Reading a repressor's surface: substitutions in a two-helix binder

The surface to be covered here is mostly greasy, built from helices whose leucine, isoleucine and phenylalanine side chains face outward, with charged and polar groups scattered among them. It belongs to the arsenical resistance operon repressor from Corynebacterium, a protein of a family that typically releases DNA when it senses metal. The binder is a small protein of 66 residues. Structures and outcomes alike are computed predictions, with no experiment behind them.

Target sequence: MTSLAPTTSPLDVAQNPGPWRPVSDNPDFDHIVGVFKALADPTRLRLLHLVAQKGCEDVCGLELAEALGVSAPTVTHHMKKLIAMNLVKREQRGKWAYYSVNERLFTCIETLASDIIK

Starting binder sequence: SESEIIEKLEKKKKKYQKLAEDLLEKIDEKSDGDENVIIYYIKIIILILKQLMLNRKIKKIIKKIQ

Co-folded model of the target and the binder:
Amino acid sequence: MTSLAPTTSPLDVAQNPGPWRPVSDNPDFDHIVGVFKALADPTRLRLLHLVAQKGCEDVCGLELAEALGVSAPTVTHHMKKLIAMNLVKREQRGKWAYYSVNERLFTCIETLASDIIK
Amino acid sequence: SESEIIEKLEKKKKKYQKLAEDLLEKIDEKSDGDENVIIYYIKIIILILKQLMLNRKIKKIIKKIQ
Repeated sequence: MTSLAPTTSPLDVAQNPGPWRPVSDNPDFDHIVGVFKALADPTRLRLLHLVAQKGCEDVCGLELAEALGVSAPTVTHHMKKLIAMNLVKREQRGKWAYYSVNERLFTCIETLASDIIK
Repeated sequence: SESEIIEKLEKKKKKYQKLAEDLLEKIDEKSDGDENVIIYYIKIIILILKQLMLNRKIKKIIKKIQ
């Protein structure tokens, strides 16, 4: 009989994840899941695609609204979700917001592709 | 030459752009009857990422010339 209980408590598991949880060992998985959730909408995919087409240039929210045939508040609503996942950056210039691709996303994707696919 | 390389990359970028646009139109047309909507989303995301990667590659070549 051991003087200590051999049973691992739920608290011990939460603080010291076992070898059965490889996903929790890579915080990029949680971010990747968030990215897919943010992109699981046709309007947000179109917005990201339009911004991506501009390359290094910013895109005004008004231009995006006109291109998609939606209201400016609708563009703002969807862009907030993309910004929360660090896919898009926003810069307020007077009355209008301007959007561009987050260059950090590209760096992360290249790093993951290099590490996973030789 | 660098000019020919940029032109080739721009053509590939336009190809991916067209493919992504076609898939986006299919999502609008097939709201409830397409069991493979998730596959369309994944393909579109990959095509957008490929366009973004080509943008960066073209930018690096242009900066190297200058």

On the target, Phe36, Leu39, Leu45, Leu48, Phe106 and Ile109 supply much of the grease, while Arg46, His49, Glu103 and Glu110 offer charge or polarity. The binder lays two helices across them, joined by a loop. Each mutant below is compared with the reference, the best design so far, which at first is the starting design.

Problem: Gln17 sits on the binder's first helix and Gln51 on its second. The mutant Q17Y/Q51N makes one side chain larger and aromatic, and shortens the other. What happens?

Solution: The pair is predicted to be harmless, and the reference stays. Binder Gln17 packs against the target's Gln53; Tyr17 keeps that contact, adds a hydrogen bond to Gln53 and reaches His49. Gln51 hydrogen-bonds to the target's His49, whereas Asn51 only grazes Ala52. The gain at one position may offset the loss at the other.

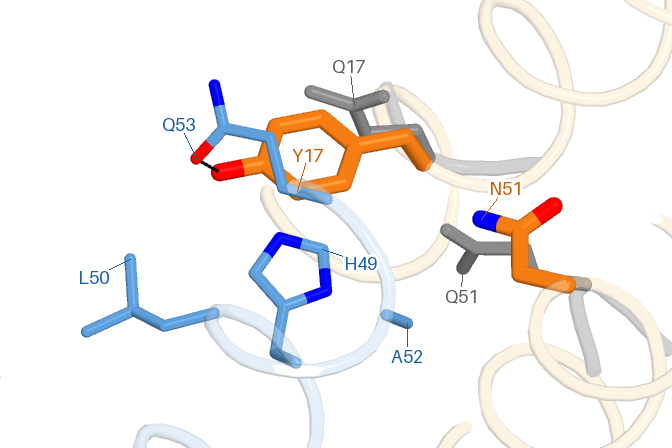
Close-up of Q17Y and Q51N, old side chains gray and new ones orange, with the target's His49, Leu50, Ala52 and Gln53 in blue. In every panel, a dashed line is a polar contact in that particular model; the text follows the consensus of the predictions, so the two can differ.

Problem: Met53 and Arg56 are near neighbors on the second helix. M53L/R56L swaps one greasy side chain for another and replaces a positive charge with grease. Does the binder tolerate it?

Solution: The mutant is expected to hurt, so the reference is unchanged. Arg56 forms salt bridges with the target's Glu103 and Glu110 and lies against Phe106; Met53 makes only slight contact with Phe106. The model cannot place either new leucine reliably. Leucine cannot replace arginine's charge, a likely reason, though the substitutions are not separated.

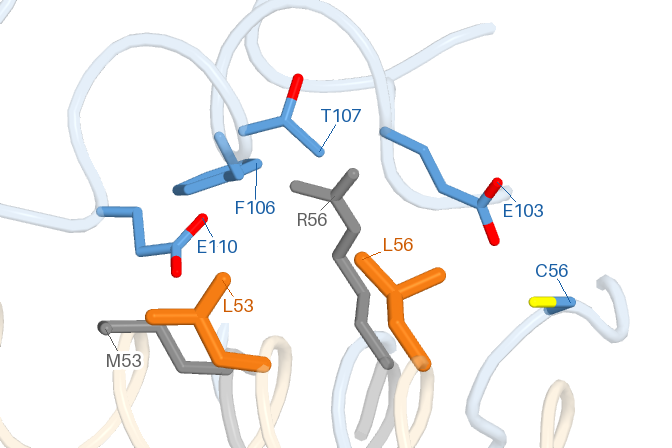
Close-up of M53L and R56L beside the target's Cys56, Glu103, Phe106, Thr107 and Glu110.

Problem: Leu24 lies midway along the first helix. L24K puts a positive charge there. Is that acceptable?

Solution: L24K is predicted to be harmful, and the reference stays. Leu24 packs on the target's Leu45 and Arg46, and its backbone hydrogen-bonds to Arg46. Lys24 has no dependable modelled position. A positive charge near Arg46 probably meets repulsion, besides giving up a greasy contact.

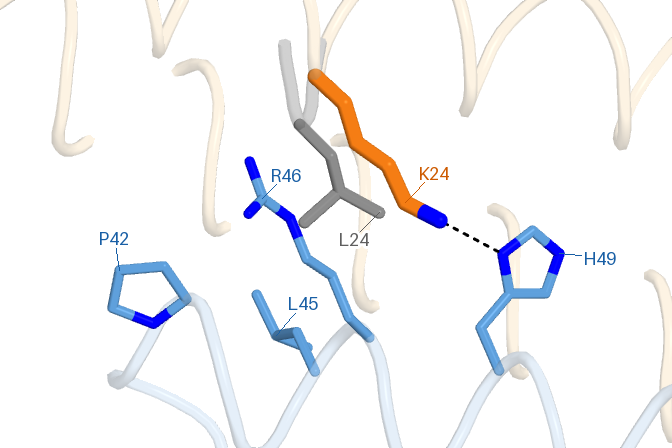
Close-up of L24K with the target's Pro42, Leu45, Arg46 and His49.

Problem: Asn55 is a polar residue on the second helix. What does the greasy substitution N55L do?

Solution: It is expected to make little difference, and the reference is kept. The side chain of Asn55 hydrogen-bonds to the backbone of the target's Ala52. Since Leu55 is not placed with confidence, the contacts do not show what, if anything, compensates.

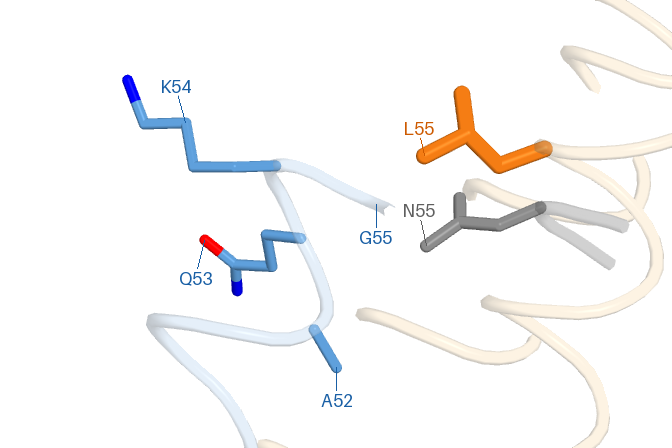
Close-up of N55L with the target's Ala52, Gln53, Lys54 and Gly55.

Problem: E25D/L49F shortens an acid on the first helix and puts an aromatic ring on the second. Which way does the prediction move?

Solution: This mutant is predicted to be helpful, and it becomes the new reference. Glu25 barely meets the target's Arg46, while Asp25 forms a salt bridge with it. Leu49 packs on the target's Ile109; Phe49 covers Phe106 as well. Added charge pairing and a larger greasy surface both fit the result, but neither substitution is tested alone.

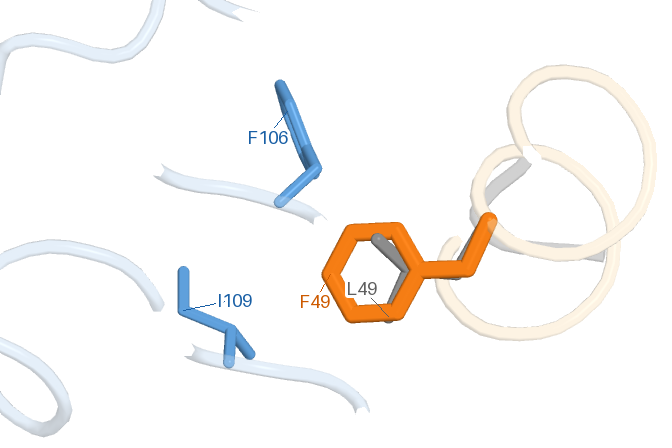
Close-up of L49F with the target's Phe106 and Ile109.

Problem: Gln17 is tried again, now with a change in the loop between the helices: Q17V/G33S. Does losing polarity at 17 matter?

Solution: The pair is expected to be neutral, leaving the reference in place. Val17 still packs on the target's Gln53, as Gln17 does, and residue 33 has no steady contact with the target as glycine or as serine. Contact with Gln53 seems not to require a polar side chain.

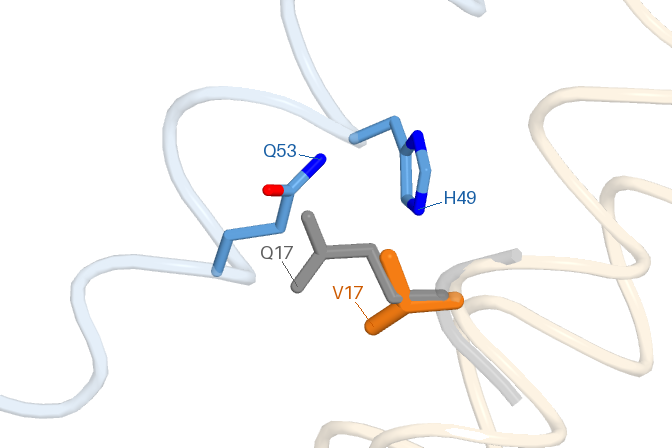
Close-up of Q17V with the target's His49 and Gln53.

Problem: Lys30 lies in the binder's loop. K30A removes its long, charged side chain. Can a residue there matter?

Solution: K30A is predicted to help, and it joins the reference. Neither Lys30 nor Ala30 steadily touches the target. Elsewhere, binder Ile42 now packs on the target's Ala113 and Ile116, and Ile45 on Phe106, while Phe49 loses Ile109. These shifts accompany the gain, but the contacts do not explain how residue 30 causes it.

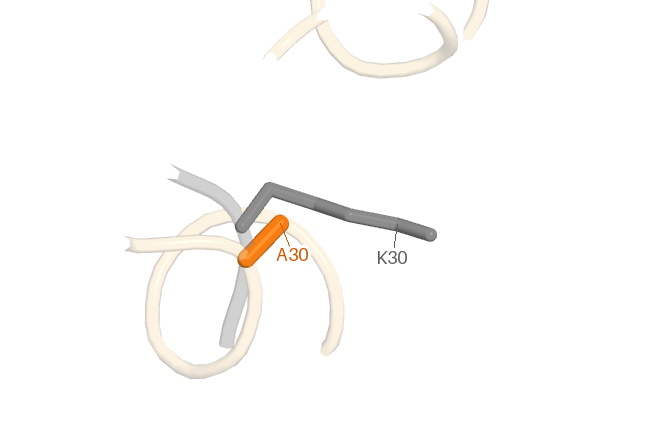
Close-up of K30A, with the old binder laid onto the new pose and no target residue near enough to be drawn.

Problem: I48R/F49I places a charge in the middle of the second helix and trades the aromatic ring beside it for a smaller greasy group. What follows?

Solution: The mutant is expected to hurt badly, and the reference stands. Ile48 packs on the target's Leu48, His49 and Phe106; Phe49 packs on Phe106, Thr107 and Glu110. Neither replacement has a trustworthy modelled position. A charged arginine is probably a poor match for this largely greasy pocket, though F49I may contribute.

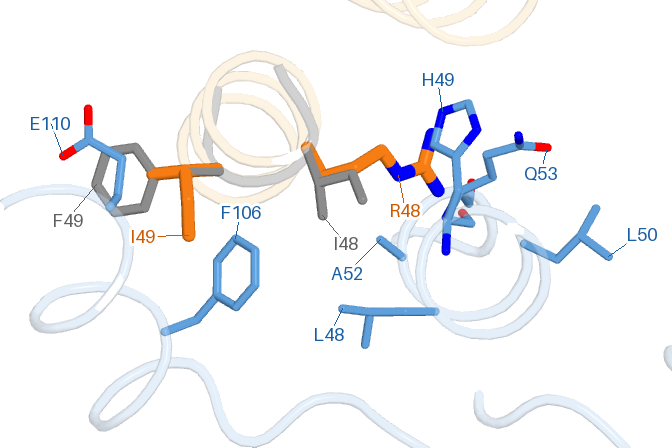
Close-up of I48R and F49I, laid onto the earlier design's pose, with the target's Leu48, His49, Leu50, Ala52, Gln53, Phe106 and Glu110.

Problem: Gln51 returns, this time alone. Q51I makes it greasy. Is grease as good here as it is nearby?

Solution: No: Q51I is predicted to be severely harmful, and the reference does not change. Gln51 hydrogen-bonds to the target's His49, and Ile51 cannot be placed confidently. Isoleucine's side chain cannot hydrogen-bond at all. Because Asn51 was tolerated earlier without that bond to His49, polarity may matter more than the particular bond.

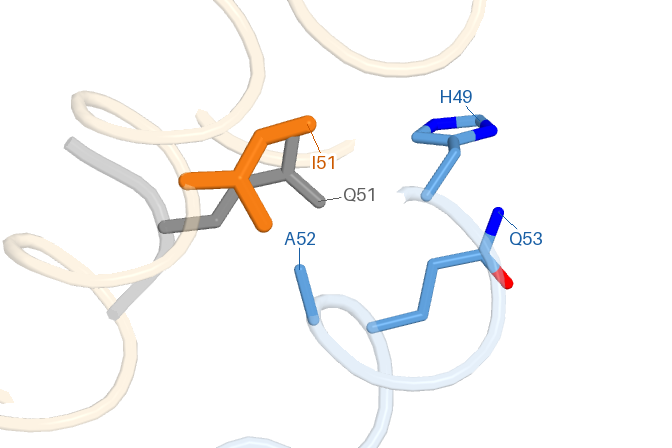
Close-up of Q51I with the target's His49, Ala52 and Gln53.

Problem: Leu52 is a greasy residue facing the target from the second helix. L52I keeps the size and changes the shape. Does shape count?

Solution: Apparently little, since L52I is expected to be harmless; the reference remains. Both side chains pack on the target's Ala52, Val101, Glu103 and Phe106. Similar size and greasiness probably let one stand in for the other, even as some contacts elsewhere rearrange.

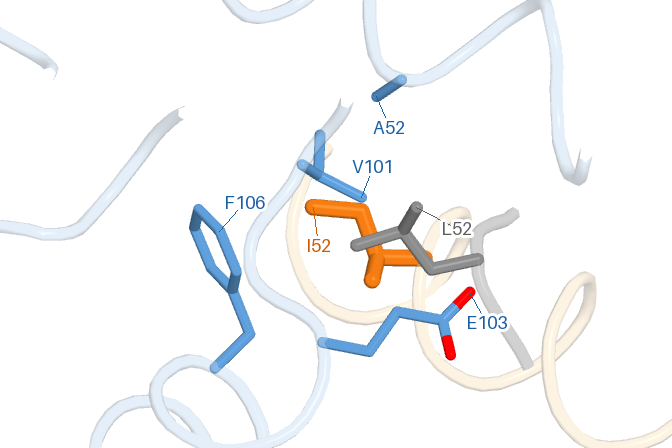
Close-up of L52I with the target's Ala52, Val101, Glu103 and Phe106.

Problem: E21S/N55M removes an acid from the first helix and makes position 55 greasy again, now with a longer, more flexible side chain. How does it fare?

Solution: It is predicted to be harmful, so the reference is retained. Ser21 keeps only a light touch on the target's His49, losing Glu21's touch on Gln53. Met55 packs on Gly55 and Val101 but gives up Asn55's hydrogen bond to the backbone of Ala52. The binder also shifts, and Ile42 loses its contacts with Ala113, Ile116 and Ile117. Leu55 was tolerated, so the lost bond alone is not a secure explanation.

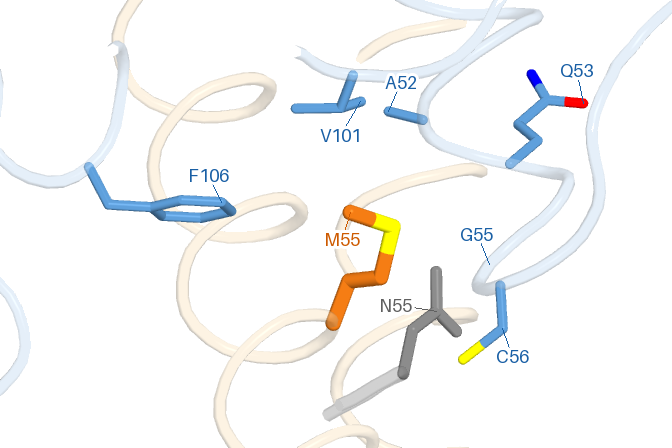
Close-up of N55M with the target's Ala52, Gln53, Gly55, Cys56, Val101 and Phe106.

Problem: D28Q/I44L neutralizes an acid on the first helix and swaps similar greasy groups on the second. Is a neutral polar residue enough at 28?

Solution: The mutant is expected to hurt severely, and the reference holds. Asp28 forms a salt bridge with the target's Arg46; Gln28 packs on Pro42 instead. Leu44 still packs on the target's Leu45, as Ile44 does. The lost charge pairing is the likelier cause, but the pair is not separated.

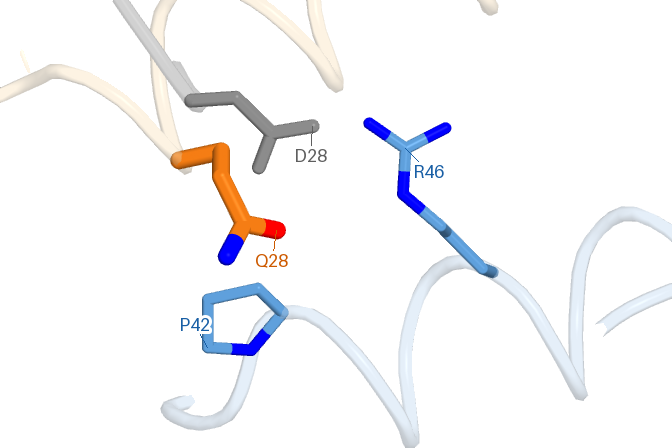
Close-up of D28Q with the target's Pro42 and Arg46.

Problem: I44K/R56Y adds a positive charge at one place on the second helix and removes one at another. Can the two balance?

Solution: They are not predicted to: the mutant is strongly harmful, and the reference stays. Ile44 packs on the target's Leu45, and Arg56 pairs with Glu103. Neither new side chain is modelled reliably. Lysine's charge suits greasy Leu45 poorly, and tyrosine lacks arginine's charge; either could be responsible.

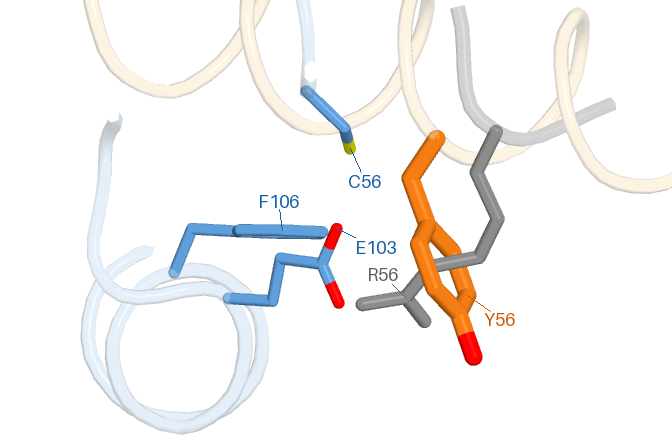
Close-up of R56Y with the target's Cys56, Glu103 and Phe106.

Problem: F49L/L52E trims the aromatic ring and puts an acid where leucine sits. What is the effect?

Solution: A large harm is expected, and the reference is unchanged. Phe49 packs on the target's Phe106, Thr107 and Glu110, and Leu52 on Ala52, Val101, Glu103 and Phe106. The new side chains lack a reliable placement. A negative charge among greasy groups and near Glu103 is a plausible culprit, though F49L is not excluded.

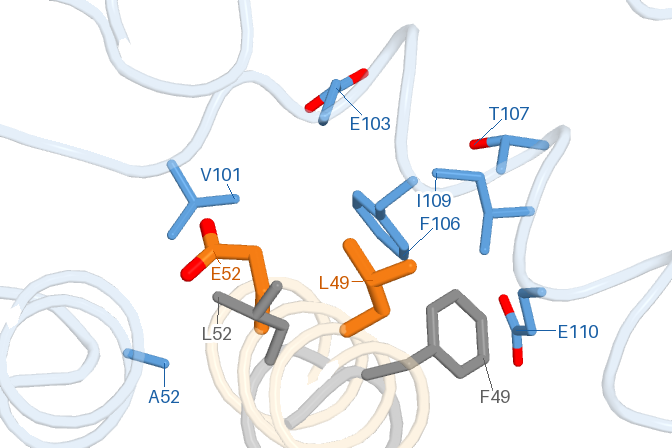
Close-up of F49L and L52E with the target's Ala52, Val101, Glu103, Phe106, Thr107, Ile109 and Glu110.

Problem: G33S/I44A brings back the loop serine and cuts Ile44 down to a small alanine. Does shedding grease cost the binder?

Solution: On the contrary, this mutant is predicted to be very helpful and becomes the reference. Ala44 barely reaches the target's Leu45, which Ile44 packs on, and residue 33 still has no steady contact. Meanwhile Lys13 gains a hydrogen bond to the backbone of Ala52, Leu24 packs on His49, and Ile48 packs on Leu45. A smaller residue at 44 may let its neighbors settle better, but the two substitutions come together.

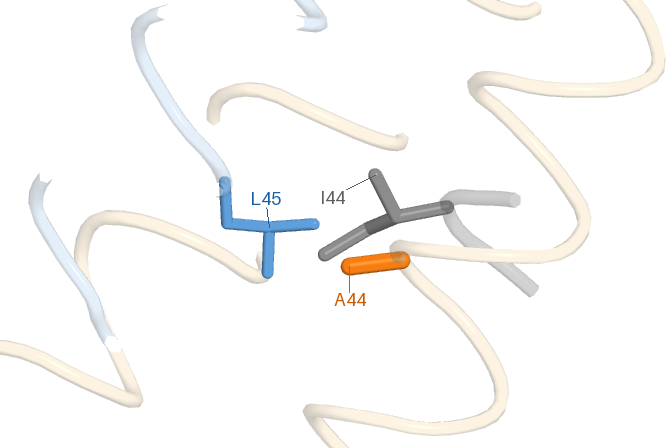
Close-up of I44A with the target's Leu45.

Problem: Asp28 is tested alone with D28Y, which offers an aromatic ring in place of the charge. Is that a fair trade?

Solution: D28Y is expected to be harmful, and the reference stays. Tyr28 packs on the target's Pro42 and Arg46 and hydrogen-bonds to the backbone of Pro42, yet Asp28's salt bridge with Arg46 is gone. Lys13 also loses its bond to Ala52, and Leu24 its backbone bond to Arg46. The new contacts probably do not repay the lost charge pairing.

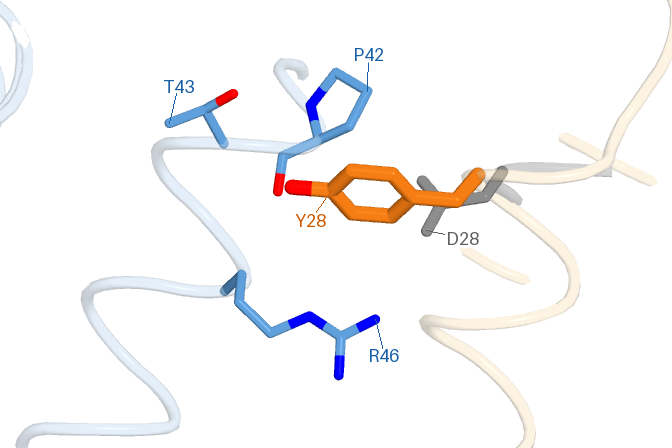
Close-up of D28Y with the target's Pro42, Thr43 and Arg46.

Problem: I45F/L52A enlarges one greasy residue on the second helix and shrinks another. Does the total amount of grease decide the matter?

Solution: The mutant is predicted to be very harmful, and the reference is kept. Ile45 packs on the target's Phe36 and Leu39; Leu52 packs on Ala52, Val101, Leu105 and Phe106. Neither replacement is placed with confidence. Alanine is probably too small to cover what leucine covers, but the larger Phe45 could equally be at fault.

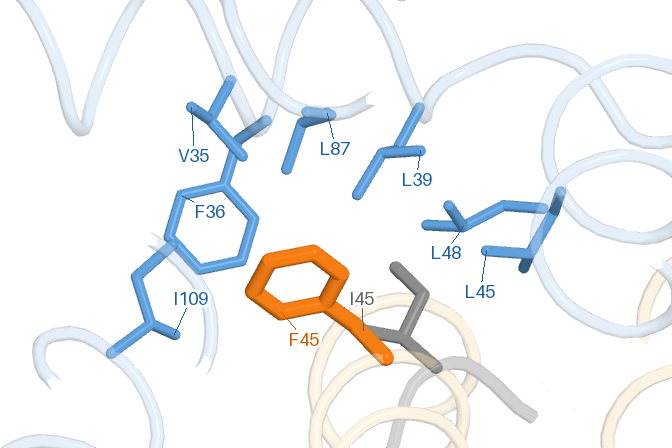
Close-up of I45F with the target's Val35, Phe36, Leu39, Leu45, Leu48, Leu87 and Ile109.

The best design overall is therefore the last reference, carrying E25D, L49F, K30A, G33S and I44A. It is predicted to be a far better binder than the starting design, with a confidently modelled interface.

Final binder sequence: SESEIIEKLEKKKKKYQKLAEDLLDKIDEASDSDENVIIYYIKAIILIFKQLMLNRKIKKIIKKIQ

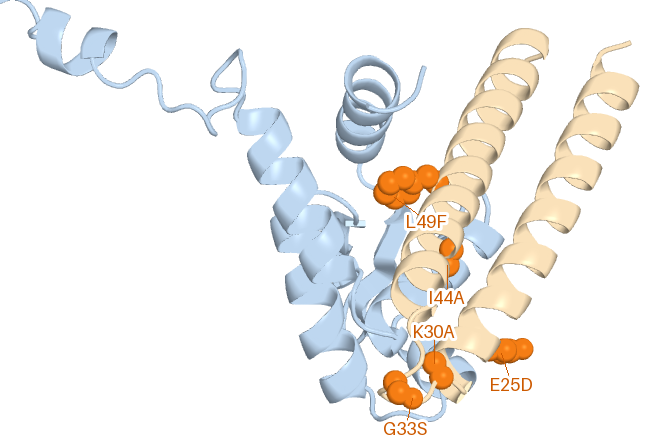
The whole final complex, with the target pale blue, the binder pale orange, and the side chains that differ from the start shown as orange spheres.

What does this target want from a binder? The predictions favor a greasy core on the second helix: Ile45 against the target's Phe36 and Leu39, Ile48 against Leu45, Leu48 and His49, Phe49 against Leu39, Leu105 and Ile109, and Leu52 against Ala52, Val101, Leu105 and Phe106. Leucine and isoleucine both serve at 52. Charge at 48 or 52 and a small residue at 52 appear only in harmful pairs, so avoiding them is sensible rather than proven.

On the first helix, the predictions favor greasy Leu24 over lysine, and acids at 25 and 28 facing the target's Arg46. Asp28 has the firmer support, because both of its replacements hurt, one of them alone. At 51, keep a polar side chain; isoleucine alone is strongly harmful. Arg56 is worth keeping, though both its replacements came with partners and its salt bridges are absent from the final model. Position 17 is forgiving, and 55 gives mixed signals.

Finally, more contact is not always better. Alanine at 30 helps without touching the target, and alanine at 44 accompanies the largest gain while giving up contact, with the loop serine's share unresolved.